Scientist: The target is H/ACA ribonucleoprotein complex subunit 2.

Target sequence: MGKSKKEKRESQNLDDTQNSQDSKEVWEQKLKNMNAISKPLASRKLTKKLCKAIKKANGLKQTVKGIREVQKAVRKGGKGLVVFAGDISPIDVYCHMPVTCEEAGLPYCYVPSKEDIGSALGKTCCIIVMVKRHDDYADLYDELATAVSDLPMPL

Starting binder: SLERIKEILRLYVPYLIERMRERGVPESIIREIRRRFMRLLRRGSRESFRRVLRMYRRIMRELEQQ

The two are predicted to dock like this:
């Protein structure tokens, strides 16, 4: 418990528990369920922002969900930020999609949990989602697309 | 970019090798498959990478059906 903070006043709120951001411990448990191929991986903070953008986009019907649907959208020249769940097995169903994103020049990354993507969409889980840019969240989208594009790739 | 695609596929190969070992695939077969993947990755063309992906997905699907 935070007992070492007896000198600290209880003026600090429980904002962290209400922000939907995982505690460090919950985050670490999600990492244990990930495939070794799930790279590049968003940081804990970036994951929170990505889920916020997914939720906003979904409310405006600016998401494409599912492997076949995202693949089709990319083939037709669609643009967006692609987010993968890192805990999906078997990988044969989606493992071609990061290559598809690279060929199309789309920003993409993994987040640890299919349930976090699903929750942002009002679903139980989701393997892959493409977020389209929209004026209502353009600043957030542009920030995320840049941050995702800058994530280090494995050697 | 082709270099980034190559790095993705390089990440995939050890994952497949481990799955084959877990399922009891003979080491002689694993070695041959790895050799084929590395040859295609060294070639470095879009077509060779697409071939790697097709082989990879087929082998993974067959392993999961065992």
């Amino acid at each position: 418990m935070g007992k070492s903070k007896k000198e600290k006043r209880e003026s600090q709120n429980l904002d962290d528990t209400q922000n939907s951001q995982d505690s460090k411990e919950v985050w670490e448990q999600k990492l244990k369920n990930m495939n070794a191929i799930s790279k590049p991986l968003a940081s804990r903070k970036l994951t929170k922002k990505l889920c916020k953008a997914i939720k906003k986009a979904n409310g405006l019907k600016q998401t494409v969900k599912g492997i076949r649907e995202v693949q089709k959208a990319v083939r037709k020249g669609g643009k967006g930020l692609v987010v993968f769940a890192g805990d999906i097995s078997p990988i044969d169903v989606y493992c071609h999609m990061p290559v598809t994103c690279e060929e199309a020049g789309l920003p993409y990354c993994y987040v640890p949990s299919k349930e976090d993507i699903g929750s942002a969409l009002g679903k139980t889980c989701c393997i892959i989602v493409m977020v389209k840019r929209h004026d209502d969240y353009a600043d957030l989208y542009d920030e995320l697309a840049t941050a995702v594009s800058d994530l280090p790739m494995p050697l | 970019s082709l270099e980034r695609i190559k790095e993705i596929l390089r990440l995939y190969v050890p994952y497949l090798i481990e799955r084959m070992r877990e399922r009891g695939v003979p080491e002689s077969i694993i070695r041959e498959i790895r050799r084929r993947f590395m040859r295609l990755l060294r070639r470095g063309s879009r077509e060779s990478f697409r071939r790697v992906l097709r082989m990879y997905r087929r082998i993974m699907r067959e392993l999961e059906q065992q």

Colleague: All structures and outcomes here are computed predictions, with no binding measurements behind them.

Scientist: Can I make the binder swaps R50H and L53I without losing predicted binding?

Colleague: Yes, binding is predicted to improve. Arg50's salt bridge to target Glu103 becomes a hydrogen bond from His50. Leu53 lies against target His96 and Val99, whereas Ile53 meets Cys95, and the binder's Phe49 takes up His96 and Val99. Binder Arg46 also reaches target Glu103, while binder Glu7 and Tyr56 lose contacts. The third helix may sit better, but neither swap can take sole credit. Both carry forward.

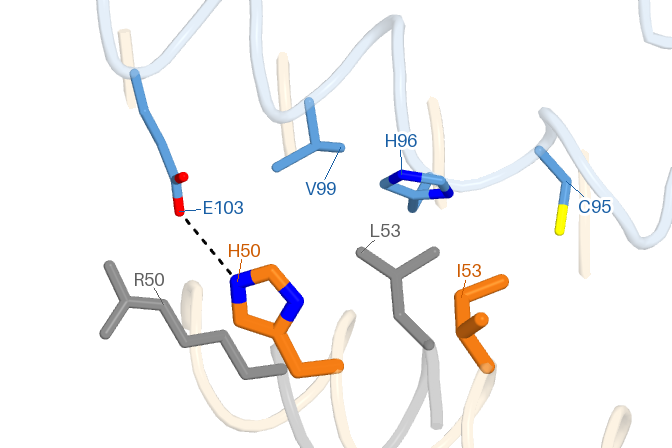
Binder swaps L53I and R50H beside target Cys95, His96, Val99 and Glu103, with old side chains gray, new ones orange and target residues blue. Dashes in these pictures mark polar contacts in a single prediction; the text follows the consensus of the predictions, so the two can differ.

Scientist: Does Y15H weaken or strengthen the modelled grip?

Colleague: It weakens it in the prediction, so Tyr15 stays. On the binder's first helix, the tyrosine spans target Asn35, Ala36, Ile37 and Ile91. Histidine keeps only Ala36 and Ile37. The smaller ring's reduced coverage may outweigh a new salt bridge between binder Arg19 and target Asp92.

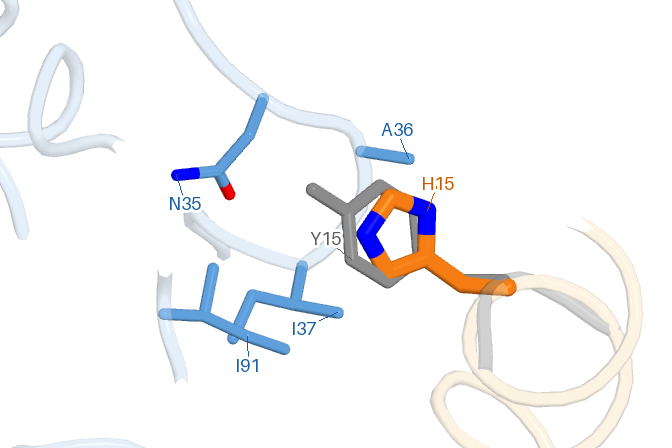
Y15H beside target Asn35, Ala36, Ile37 and Ile91.

Scientist: Is the design with L11A and R46K a predicted improvement?

Colleague: No, a regression, and neither is kept. Leu11 rests against target Ile37, Lys39 and Pro154, while alanine only grazes Ile37. Lys46 likewise gives up most of the arginine's contact with target Glu103. Either loss could be responsible.

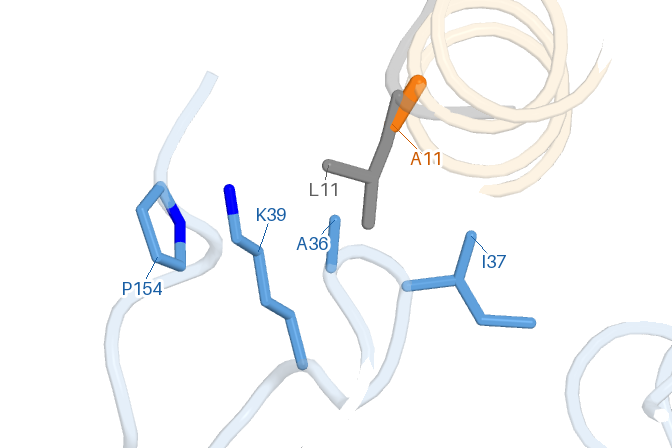
L11A near target Ala36, Ile37, Lys39 and Pro154.

Scientist: Can I order M60K without expecting to lose binding?

Colleague: No, predicted binding drops, so Met60 stays. Methionine hardly reaches target Asp92, whereas lysine forms a salt bridge with it. Meanwhile, binder Arg57 stops leaning on target His96. Perhaps the new charge pair doesn't repay that loss and the cost of shedding water.

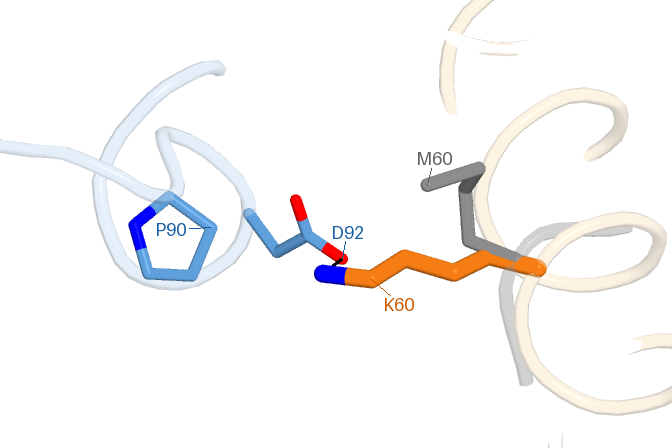
M60K with target Pro90 and Asp92.

Scientist: Would I8D loosen or tighten the predicted hold?

Colleague: It loosens the predicted hold drastically and is discarded. Ile8 sits against target Pro98 and Val99, a nonpolar patch on a helix. With aspartate, the binder can't be placed reliably, so its new contacts are unknown. Burying a charge on that patch is probably too costly.

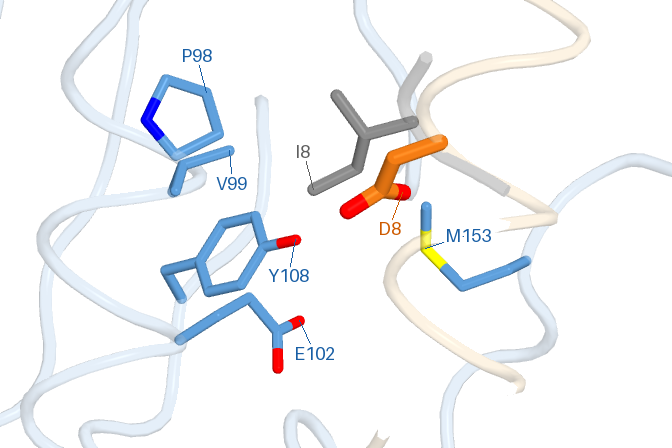
I8D laid onto the earlier design's pose, with target Pro98, Val99, Glu102, Tyr108 and Met153.

Scientist: Does E7R represent an improvement in computed binding?

Colleague: Yes, a predicted improvement. Glu7 only brushes target Met153 and Pro154. Arg7 lies along Met153 and Leu155, and the binder's Arg10 joins it at that leucine. Arginine's longer side chain may suit this nonpolar tail, and reversing the charge may help near the target's acidic groups. E7R joins R50H and L53I in the best design so far.

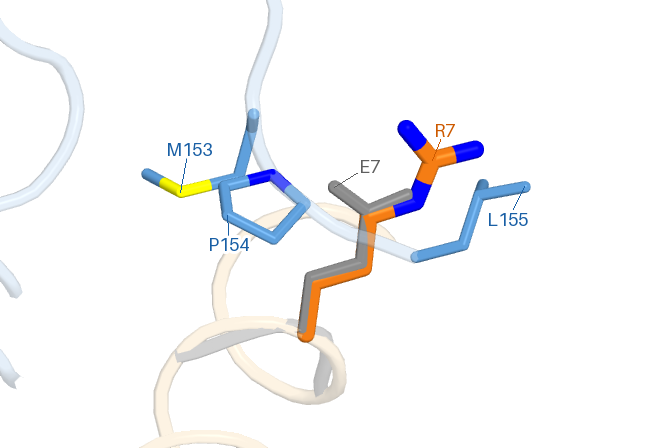
E7R alongside target Met153, Pro154 and Leu155.

Scientist: Can I introduce I53L and Q65H and expect to keep binding?

Colleague: No, binding is predicted to fall, so both are dropped. Restoring Leu53 adds target His96 to the Cys95 contact, but binder Arg7 loses target Leu155. Neither glutamine nor histidine at binder position 65 touches the target steadily. That makes position 53 the likelier cause, though this pair doesn't isolate it.

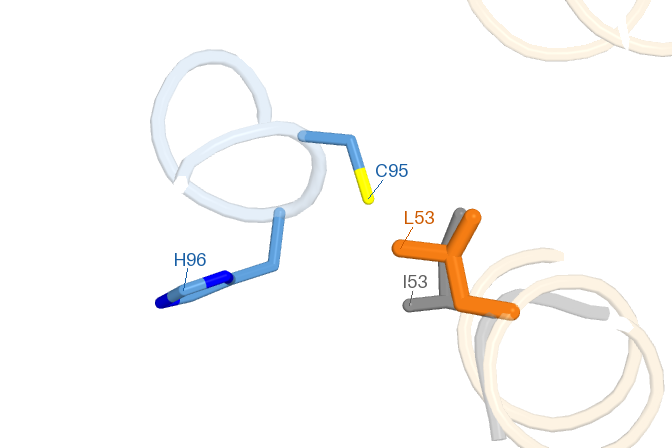
I53L next to target Cys95 and His96.

Scientist: Does Y56F strengthen or weaken the computed grip?

Colleague: Neither, the predicted grip is essentially unchanged. Tyr56 skims target Asp92, while phenylalanine, lacking the hydroxyl, settles against Ile91 and Cys95. Contacts shift along the first helix too: binder Ile8 trades target Val99 for Glu102, and binder Arg7 and Arg10 release target Leu155. Gains and losses may cancel. Tyr56 stays.

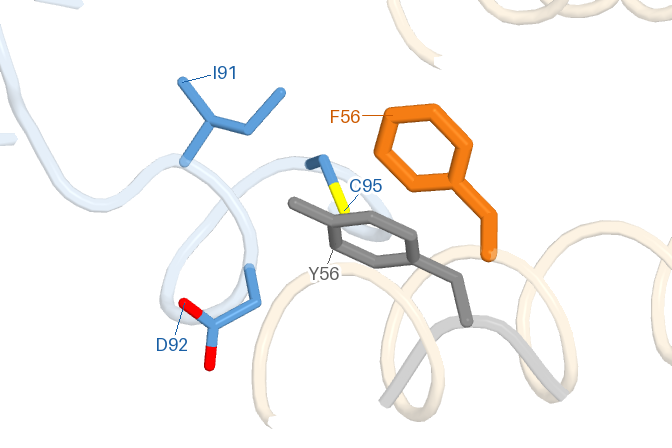
Y56F beside target Ile91, Asp92 and Cys95.

Scientist: Is Y15H together with Y56F an improvement on the best design so far?

Colleague: No, predicted binding is neither better nor worse, and the pair isn't kept. His15 holds target Ile37 and Ile91 but lacks the tyrosine's contacts with Asn35 and Ala36. Phe56 again meets target Ile91 and Cys95. It may offset the cost Y15H has alone, although this design also carries E7R, which clouds the comparison.

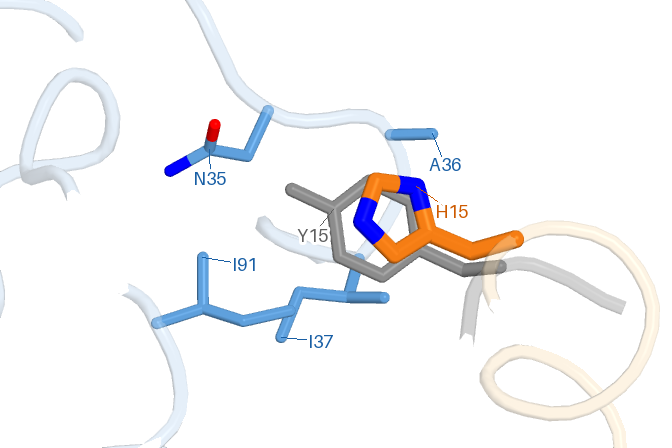
Y15H among target Asn35, Ala36, Ile37 and Ile91.

Scientist: Can I order Y12V without worrying about predicted binding?

Colleague: No, it is expected to drop sharply, so Tyr12 stays. The tyrosine touches target Ile37 and Cys95 and hydrogen-bonds to the backbone of Cys95. Valine retains only Ile37. It presumably lacks both the reach and the hydroxyl needed to bridge that loop and helix, and new polar contacts elsewhere don't compensate.

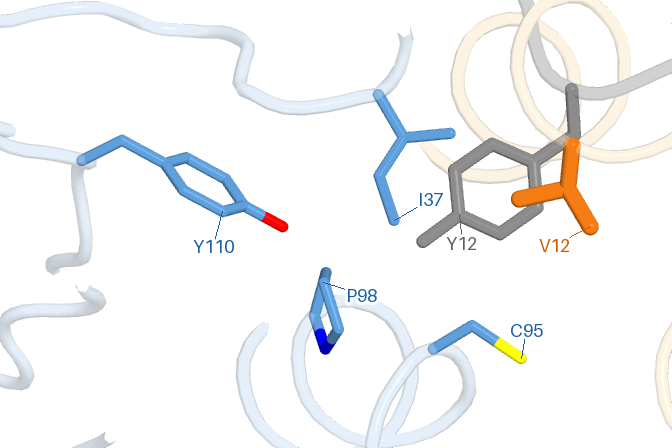
Y12V with target Ile37, Cys95, Pro98 and Tyr110.

Scientist: Do R39A and Y56F tighten or loosen the modelled hold?

Colleague: Neither, it is predicted to be about the same. Binder position 39, on the second helix, makes no lasting target contact as arginine or alanine. Phe56 once more exchanges a glancing touch on target Asp92 for Ile91 and Cys95. The outcome matches Y56F alone, suggesting that Arg39 matters little. Neither swap carries forward.

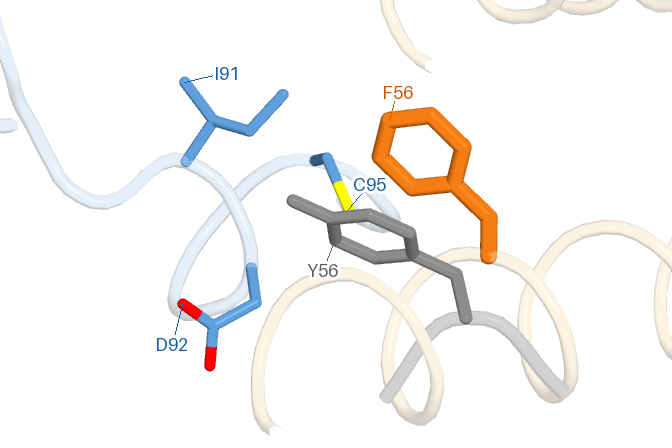
Y56F near target Ile91, Asp92 and Cys95.

Scientist: Does L16M improve predicted binding?

Colleague: No, the prediction is level, and Leu16 stays. Leucine only just reaches target Ile91, and methionine has no steady partner, so this position seems peripheral. Binder Arg10 loses target Leu155 and binder Tyr15 loses target Ala36, apparently at little cost.

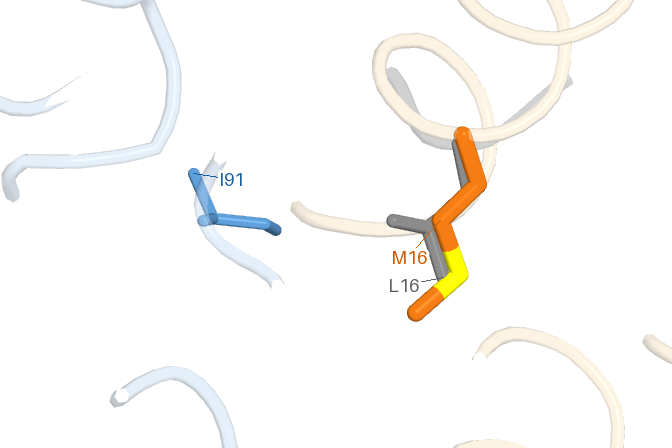
L16M next to target Ile91.

Scientist: Can I combine R7I and R57Y without a predicted loss?

Colleague: No, computed binding falls steeply, and both are discarded. Ile7 keeps target Met153 but meets Pro154 instead of Leu155. Arg57 hydrogen-bonds to target His96 and the backbone of Asp92. Tyr57 keeps the backbone bond and lies against Asp92 and Cys95, but gives up His96. Binder Leu11 also leaves target Ile37. Losing the His96 link is a plausible cause, but the two swaps can't be separated.

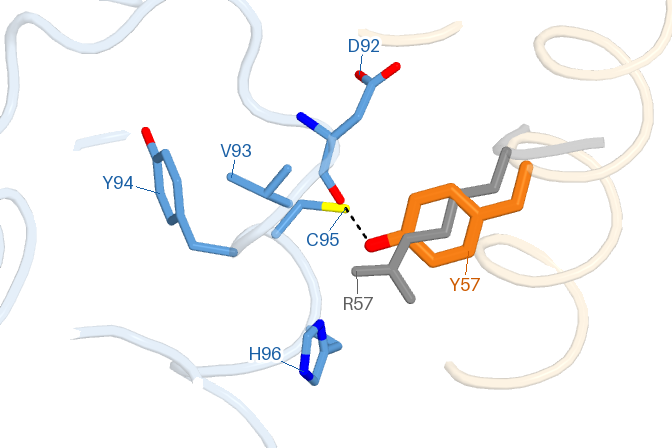
R57Y beside target Asp92, Val93, Tyr94, Cys95 and His96.

Scientist: Do I5A and R10F weaken or strengthen the predicted grip?

Colleague: They weaken it greatly in the model, so neither is kept. Ile5 presses against target Val99 and Glu102, which alanine scarcely reaches. Phe10 retains only a trace of the arginine's contact with target Leu155. Other designs lose that contact without harm, so I suspect I5A, though phenylalanine could have its own cost.

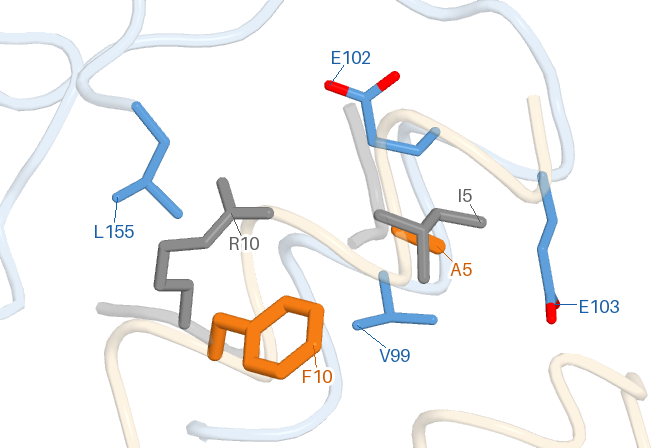
I5A and R10F with target Val99, Glu102, Glu103 and Leu155.

Scientist: Is I5L an improvement in modelled binding?

Colleague: No, a large predicted regression, and Ile5 stays. Leucine touches target Val99 and Glu102 just as isoleucine does. Binder Ile8 loses target Val99, and binder Arg7 and Arg10 lose target Leu155, but Y56F does the same without penalty. The contacts therefore don't explain this result. Isoleucine's shape, branched next to the backbone, may be what fits here.

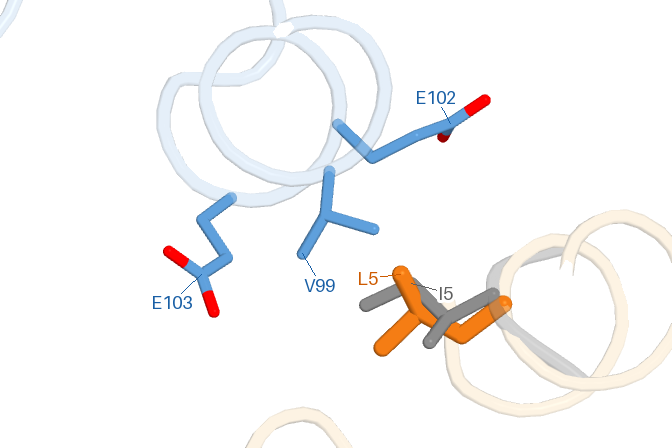
I5L near target Val99, Glu102 and Glu103.

Scientist: Can I order L11Q and expect binding to hold?

Colleague: No, predicted binding drops a long way, so Leu11 stays. Glutamine leaves the leucine's target partners, Ile37 and Lys39, and touches Pro154 instead. A polar amide probably suits Ile37 and the carbon stem of Lys39 poorly. The design containing L11A also fits a need for nonpolar bulk here.

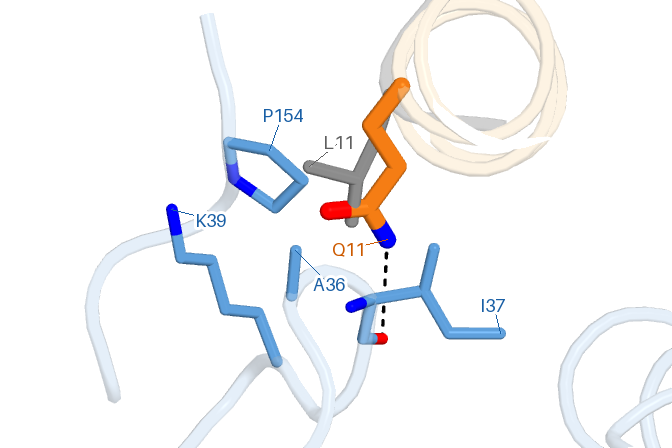
L11Q beside target Ala36, Ile37, Lys39 and Pro154.

Scientist: Which design is best overall?

Colleague: The one carrying E7R, R50H and L53I. It is predicted to bind far better than the starting binder, and its interface is modelled with confidence.

Its sequence: SLERIKRILRLYVPYLIERMRERGVPESIIREIRRRFMRLLRRGSRESFHRVIRMYRRIMRELEQQ

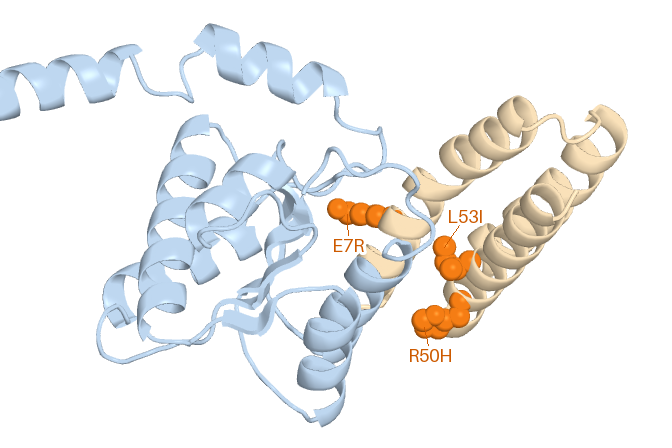
The whole final complex, with the target pale blue, the binder pale orange and the side chains that differ from the start as orange spheres.

Scientist: What does this target want from a binder?

Colleague: The predictions favor a first helix with closely fitting nonpolar side chains: Ile5 and Ile8 over the target's Pro98 and Val99 patch, and Leu11 against target Ile37 and Lys39. Large aromatics extend that face, with Tyr12 bonding to the backbone of target Cys95 and Tyr15 spanning the loops that hold Ile37 and Ile91. At the edge, binder Arg4 pairs with target Glu102, and arginine is preferred to glutamate at position 7, beside the target's tail.

On the third helix, they favor His50 and Ile53 together, facing target Glu103 and Cys95. The best design also sets Phe49 against target His96 and Val99, and has Arg57 hydrogen-bonding to target Asp92 and His96. Binder positions 16, 39 and 56 tolerate the swaps tried, without gain.

The predictions argue against aspartate at binder position 8, glutamine at 11, a short side chain at 12, and histidine at 15 on its own. They also caution against trusting an added salt bridge, as with M60K, or a seemingly conservative swap, as with I5L.